User: What is the target, and where does the nanobody sit on it?

Target: MKMLIAFGLLFSTPLYADEVDSSIYNCTHKDTSLVRQVMITHQYPGCHVTYIKADETGNKTSKVLWRAQKSTNYCDNKGFDFVEETLQKKYGWVCVDDKNK

Starting nanobody: QVQLVESGGGLVQAGGSLRLSCTASGRTFSRYTVAWFRQAPGKERDRVSAISGSGDSTWYHDSVKGRFTISRDNAKNTVYLQMNSLKPEDTAVYYCAARDSDSDPFPPGKYYWGQGTQVTVSS

The two are predicted to dock like this:
Amino acid sequence: MKMLIAFGLLFSTPLYADEVDSSIYNCTHKDTSLVRQVMITHQYPGCHVTYIKADETGNKTSKVLWRAQKSTNYCDNKGFDFVEETLQKKYGWVCVDDKNK
Amino acid sequence: QVQLVESGGGLVQAGGSLRLSCTASGRTFSRYTVAWFRQAPGKERDRVSAISGSGDSTWYHDSVKGRFTISRDNAKNTVYLQMNSLKPEDTAVYYCAARDSDSDPFPPGKYYWGQGTQVTVSS
């Protein structure tokens, strides 16, 4: 954070990269070589959950499935439930949390 | 829901060329991402090239870049693989495979496979 401090603070601060934290699930499936990703992004004071698909040509598409303006726990819960109940249990994906980001 | 028929395989000398065709029936082919795979005896099936439904994006395995060109003619429901400067190492059964790019975003997408066409490159 280089812009210390002049008060003007409340108008511009939370979107700088050093306040963004993301966790990523990488998901594979026995029936395809293609992969899916679920990214849970904390962007204090809010969050969003992004679902990412790559095709065979390397083109990626993404969609924000959930977001919250004043909670990070909302996206943690929504992202975890989506990975566990929808991708894994319902559709048979195997998802691994990427600790290295 | 879609049936694929490959053609254009055969025997060719090293340095030669072949053009493979993959023709679809059943549904509008422009929704489908198409990939060519090849499988040599005793080896895994490998993706060689791919083309988006519109034809605007392509991909090539490093072993074929500069020698192979994928293209499509959606009016004819056909995808082509032009194979130039062929090498004995290109000898394999070649398969086209199609995946509906508009499929449900959460289930795994399925490939529809053709029967395969043999390509043999003699030295």

Reply: The target is a bacterial KTSC domain-containing protein. Its site includes an aromatic patch (Tyr51, Phe82, Tyr91, Trp93) and a stretch from His29 to Arg36, both met by the binder's CDR3 loop. A polar target loop carrying Glu56 and Thr57 meets all three CDRs and the binder's framework residue Arg47.

Numbering is sequential along each chain and follows no antibody scheme. All structures and binding effects here are computed, not measured. Each candidate is built on and compared with the best design so far, called the template.

User: What does Tyr111Trp do?

Reply: The binder's Tyr111, in CDR3, lies against target Glu56 and hydrogen-bonds to it. With tryptophan, computed binding goes down sharply. The complex has no reliable predicted arrangement, so it is only an inference that the larger ring fits poorly.

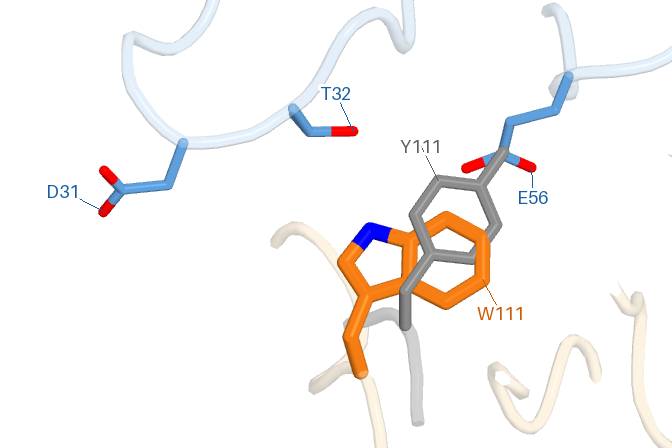
Tyr111Trp is shown with target Asp31, Thr32 and Glu56, with the old side chain gray, the new one orange and target residues blue. Here and below, any dashes link polar atoms that lie close in one sampled model; the text goes by what most predictions agree on, which may be fewer bonds.

User: And Gly109Pro?

Reply: This CDR3 glycine has no consistent contact with the target. The candidate ranks far better and becomes the template. Pro109 rests against target Thr32 and Leu34, so its ring probably adds nonpolar contact while also stiffening the loop.

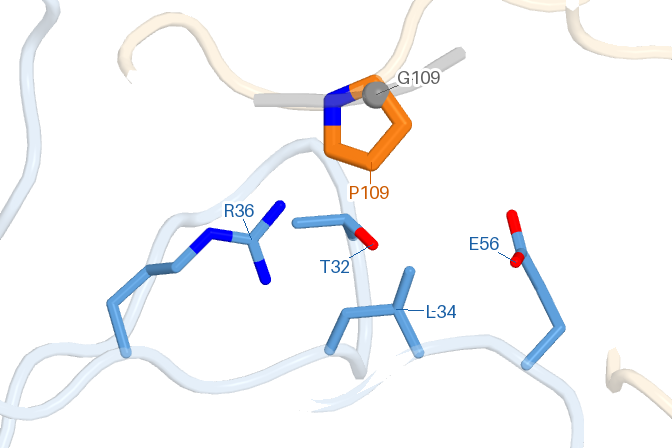
Gly109Pro is shown with target Thr32, Leu34, Arg36 and Glu56.

User: How does Tyr111Ile fare?

Reply: It replaces the ring and hydroxyl that engage target Glu56, and it is expected to hurt. Isoleucine only grazes target Asp31 and Thr32, and binder Arg47 loses its hydrogen bond to the Glu56 backbone. A short, nonpolar side chain seems unable to do tyrosine's job.

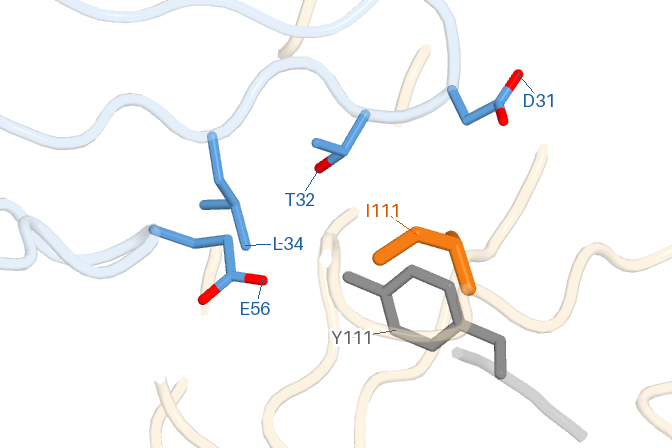
Tyr111Ile appears beside target Asp31, Thr32, Leu34 and Glu56.

User: What about Tyr111Lys?

Reply: Here a positive charge replaces the tyrosine bonded to target Glu56. The candidate ranks far worse. Its placement on the target is too uncertain to read contacts from, but an opposite charge alone is apparently no substitute for tyrosine.

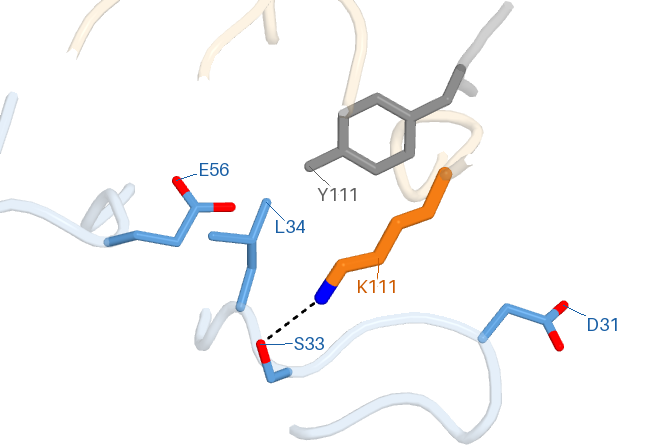
Tyr111Lys is drawn with target Asp31, Ser33, Leu34 and Glu56.

User: What happens with Pro107Gly?

Reply: In the template, this CDR3 proline leans on target Tyr91. Computed binding goes up, and the edit joins Gly109Pro in the template.

Glycine only brushes target Arg36, Tyr91 and Trp93, but its neighbours change partners. Binder Asp104 now touches and hydrogen-bonds to target Tyr91, binder Phe106 trades target Leu65 for Thr86, and binder Pro105 leaves target Lys53. Glycine's small size and backbone freedom may let the loop settle more favorably.

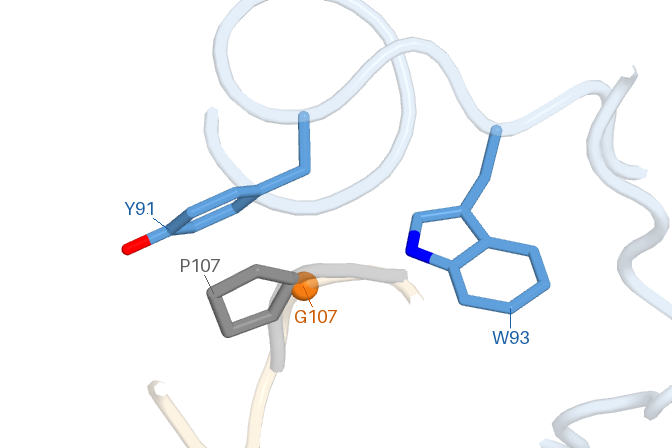
Pro107Gly is shown with target Tyr91 and Trp93.

User: And Lys110Ile?

Reply: Lys110, in CDR3, has no regular partner on the target. The ranking hardly moves, so the template stays. Isoleucine finds no partner either, and a new backbone hydrogen bond from binder Gly107 to target Arg36 brings no evident benefit.

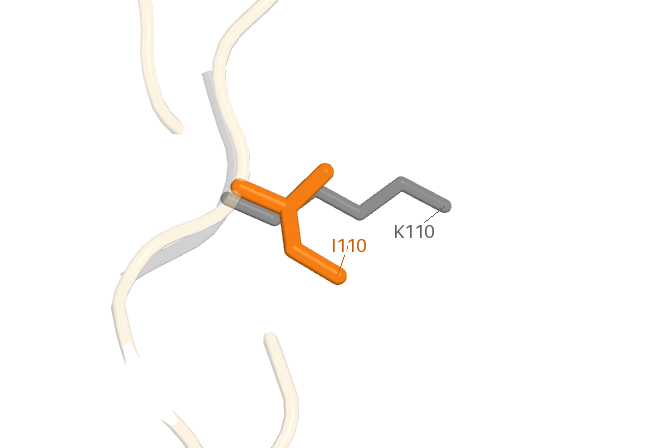
Lys110Ile is shown with no target residue close enough to draw.

User: What does Pro108Asp do?

Reply: CDR3's Pro108 nestles against target His29 and Trp93. The edit is expected to hurt badly. Aspartate touches target Tyr91 instead, while binder Asp104 leaves that tyrosine for a salt bridge with target Arg36. Binder Pro105 loses its backbone hydrogen bond to target Tyr51, and binder Arg99 meets target Leu34 but nears the like charge of Arg36. Proline probably supplies both a nonpolar surface and the bend that aligns the loop.

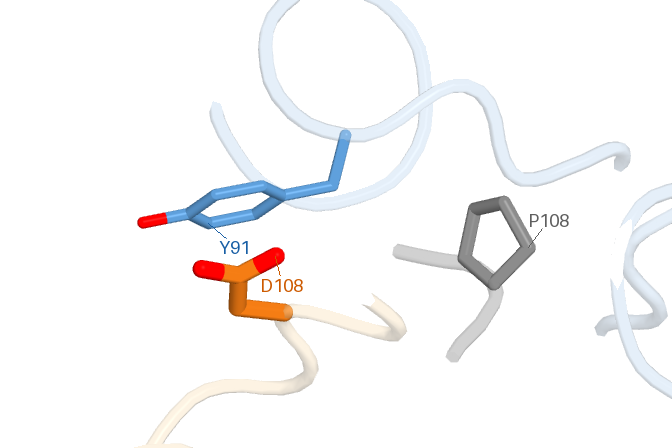
Pro108Asp is shown with target Tyr91, with the old binder laid onto the new pose.

User: How about Ser101Gln?

Reply: This CDR3 serine makes no lasting target contact. Computed binding is essentially unchanged, and the edit is not kept. Glutamine also stays unengaged, although binder Phe106 regains contact with target Leu65.

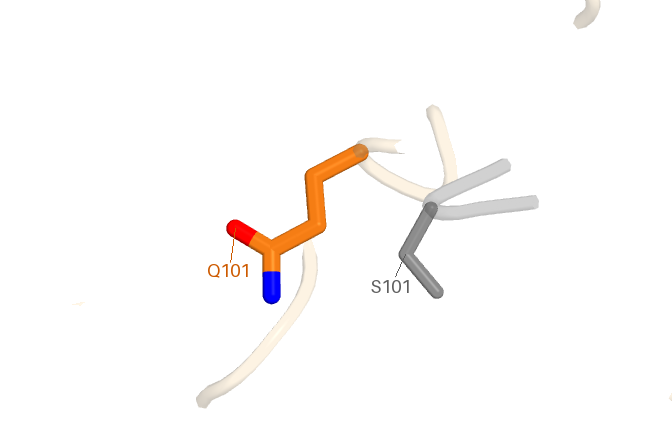
Ser101Gln appears without target residues, as none is near enough.

User: And Gly107Thr?

Reply: The template's glycine lightly touches target Arg36, Tyr91 and Trp93. With threonine, the candidate ranks much worse. Both it and binder Pro108 press on target Tyr91, while binder Asp104 no longer lies against that ring. Binder Phe106 loses target Thr86, and binder Thr33 loses target Glu56, though some contacts form elsewhere. Since proline also trails glycine, this position probably needs minimal bulk or a freer backbone.

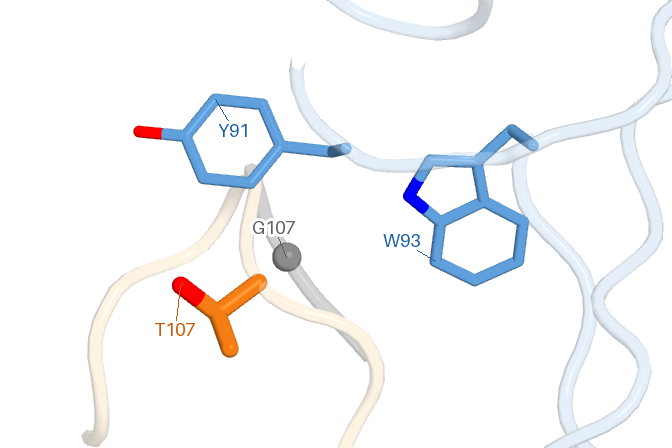
Gly107Thr is drawn with target Tyr91 and Trp93.

User: What comes of Ser57Gln?

Reply: Binder Ser57, in CDR2, touches target Thr57 and hydrogen-bonds to target Asn59. The candidate ranks about level, leaving the template as it is. Glutamine keeps the Thr57 contact without the hydrogen bond, suggesting that this bond matters little.

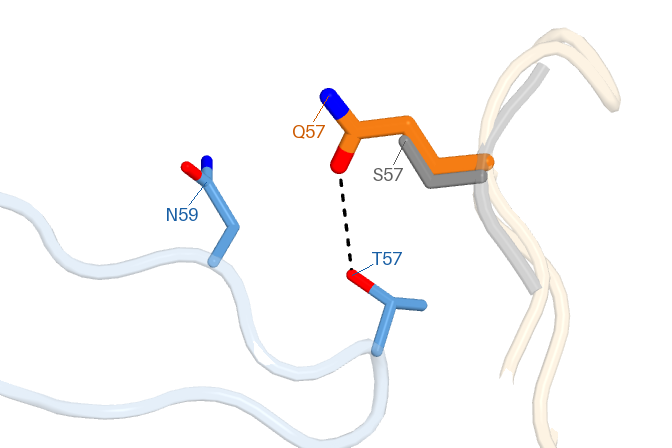
Ser57Gln is shown with target Thr57 and Asn59.

User: What about Ile51Asn?

Reply: Binder Ile51, also in CDR2, just skims target Thr57. Computed binding goes down. Asparagine skims the same residue, and binder Pro108 gains contact with target Tyr91, so the contacts do not explain the drop. Isoleucine may support the nanobody's own fold.

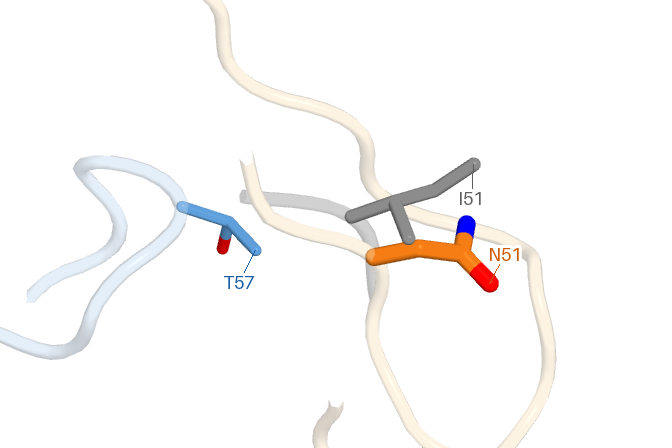
Ile51Asn appears beside target Thr57.

User: And Ser52Tyr?

Reply: This small CDR2 residue makes only glancing contact with target Thr57. The edit is expected to hurt greatly. Tyrosine reaches target Asp55, but binder Thr33 and Ala50 come away from target Glu56, and binder Ser57 from target Thr57. The bulky ring likely wedges the surfaces apart.

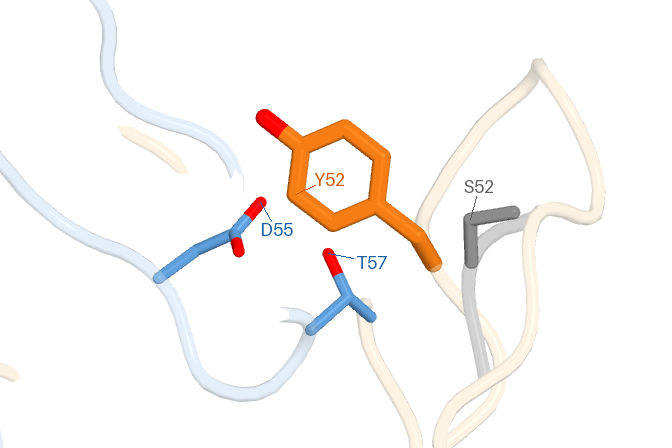
Ser52Tyr is drawn with target Asp55 and Thr57.

User: How does Tyr111Arg fare?

Reply: The template's tyrosine still lies along target Glu56 and hydrogen-bonds to it. Arginine sends computed binding steeply down. It does form a salt bridge with Glu56, and binder Arg99 gains target Leu34, but binder Pro109 loses target Thr32. Taken with tryptophan, isoleucine and lysine, this suggests that tyrosine's particular shape and hydroxyl matter more than charge.

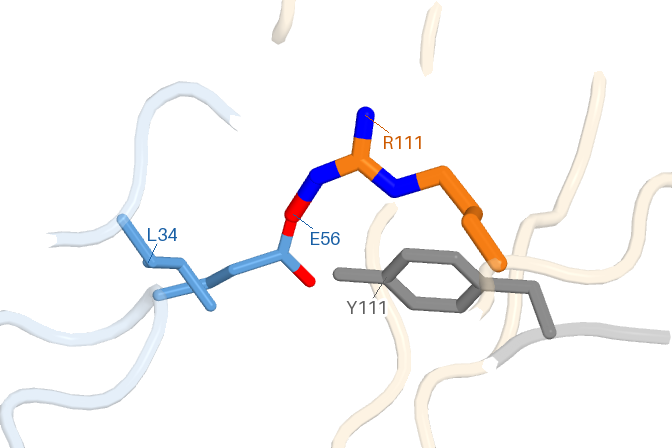
Tyr111Arg is shown with target Leu34 and Glu56.

User: What does Phe106Tyr do?

Reply: CDR3's Phe106 sits among target Tyr51, Phe82, Thr86 and Tyr91, with a backbone hydrogen bond to target Trp93. The edit is expected to make little difference and is not carried forward. Tyrosine keeps all these contacts, so the shared ring seems to do the work.

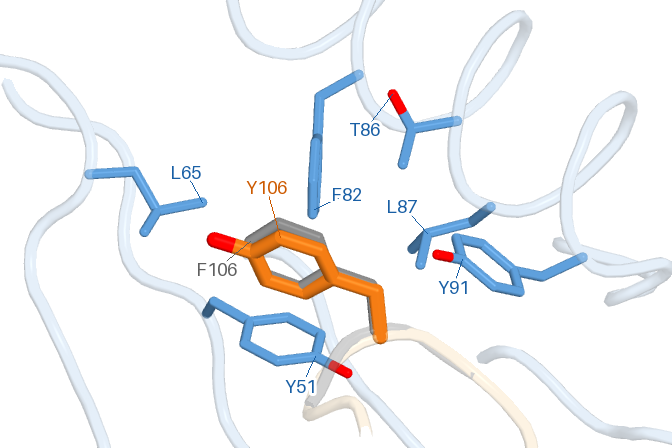
Phe106Tyr appears among target Tyr51, Leu65, Phe82, Thr86, Leu87 and Tyr91.

User: And Arg99Tyr?

Reply: Arg99, in CDR3, forms a salt bridge with target Glu56. This candidate ranks far worse than the template. Tyrosine still touches the glutamate but cannot pair with its charge, which is the likely cost. Binder Thr33 also loses Glu56, while binder Ala50 picks up target Thr57.

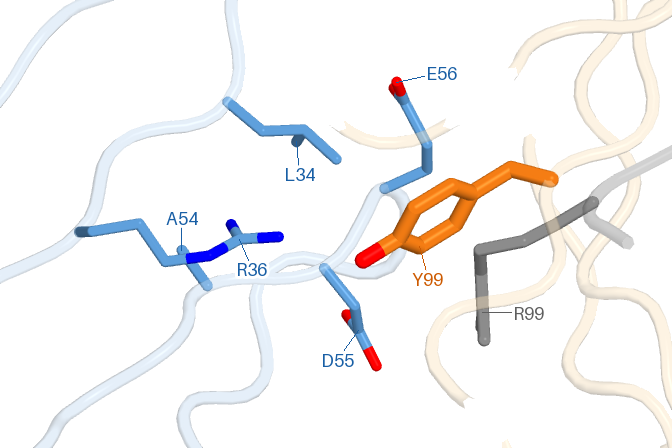
Arg99Tyr is drawn with target Leu34, Arg36, Ala54, Asp55 and Glu56.

User: What about Pro108Arg?

Reply: It replaces the proline resting on target His29 and Trp93. Computed binding goes down a long way. No dependable model of the complex emerges, but as with aspartate, a charged, more flexible residue seems a poor stand-in for the compact ring.

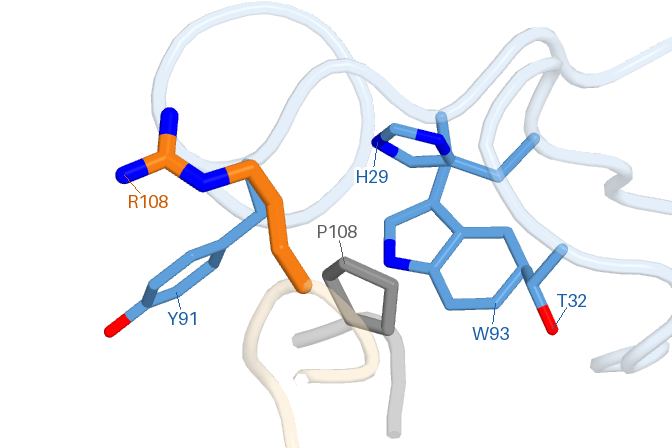
Pro108Arg is shown with target His29, Thr32, Tyr91 and Trp93.

User: Which design is best overall?

Reply: Pro107Gly/Gly109Pro, which ranks far better than the start and has a confidently predicted interface.

Its sequence: QVQLVESGGGLVQAGGSLRLSCTASGRTFSRYTVAWFRQAPGKERDRVSAISGSGDSTWYHDSVKGRFTISRDNAKNTVYLQMNSLKPEDTAVYYCAARDSDSDPFGPPKYYWGQGTQVTVSS

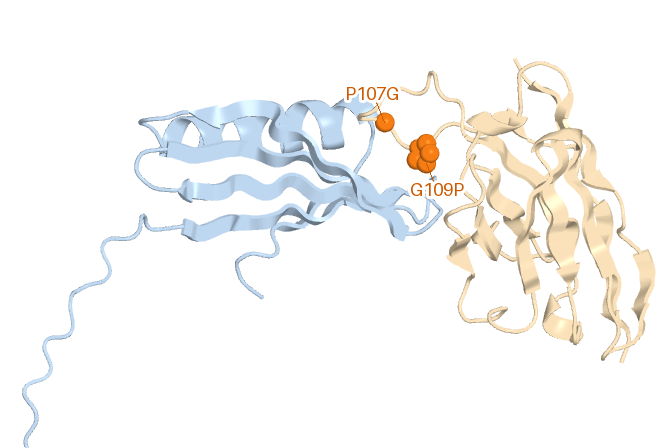
The whole final complex shows the target in pale blue and the binder in pale orange, with Pro107Gly/Gly109Pro as orange spheres.

User: What does this target want from a binder?

Reply: The predictions favor a close enclosure of target Glu56, with a positive charge from binder Arg99, a ring and hydroxyl from Tyr111, and Thr33, Arg47 and Ala50 around them. Nearby in CDR2, they prefer small serine to tyrosine at 52 and nonpolar isoleucine to asparagine at 51.

Along CDR3, they favor phenylalanine or tyrosine at 106 for the aromatic patch, and glycine at 107, with Asp104 bonding to target Tyr91. Proline suits both 108, against target His29 and Trp93, and 109, against target Thr32. Binder positions 57, 101 and 110 each tolerate the one substitution tried.

The predictions argue against replacing binder Tyr111 or Arg99, putting a charge at 108, or adding bulk at 52 or 107, even when the new side chain makes a contact of its own.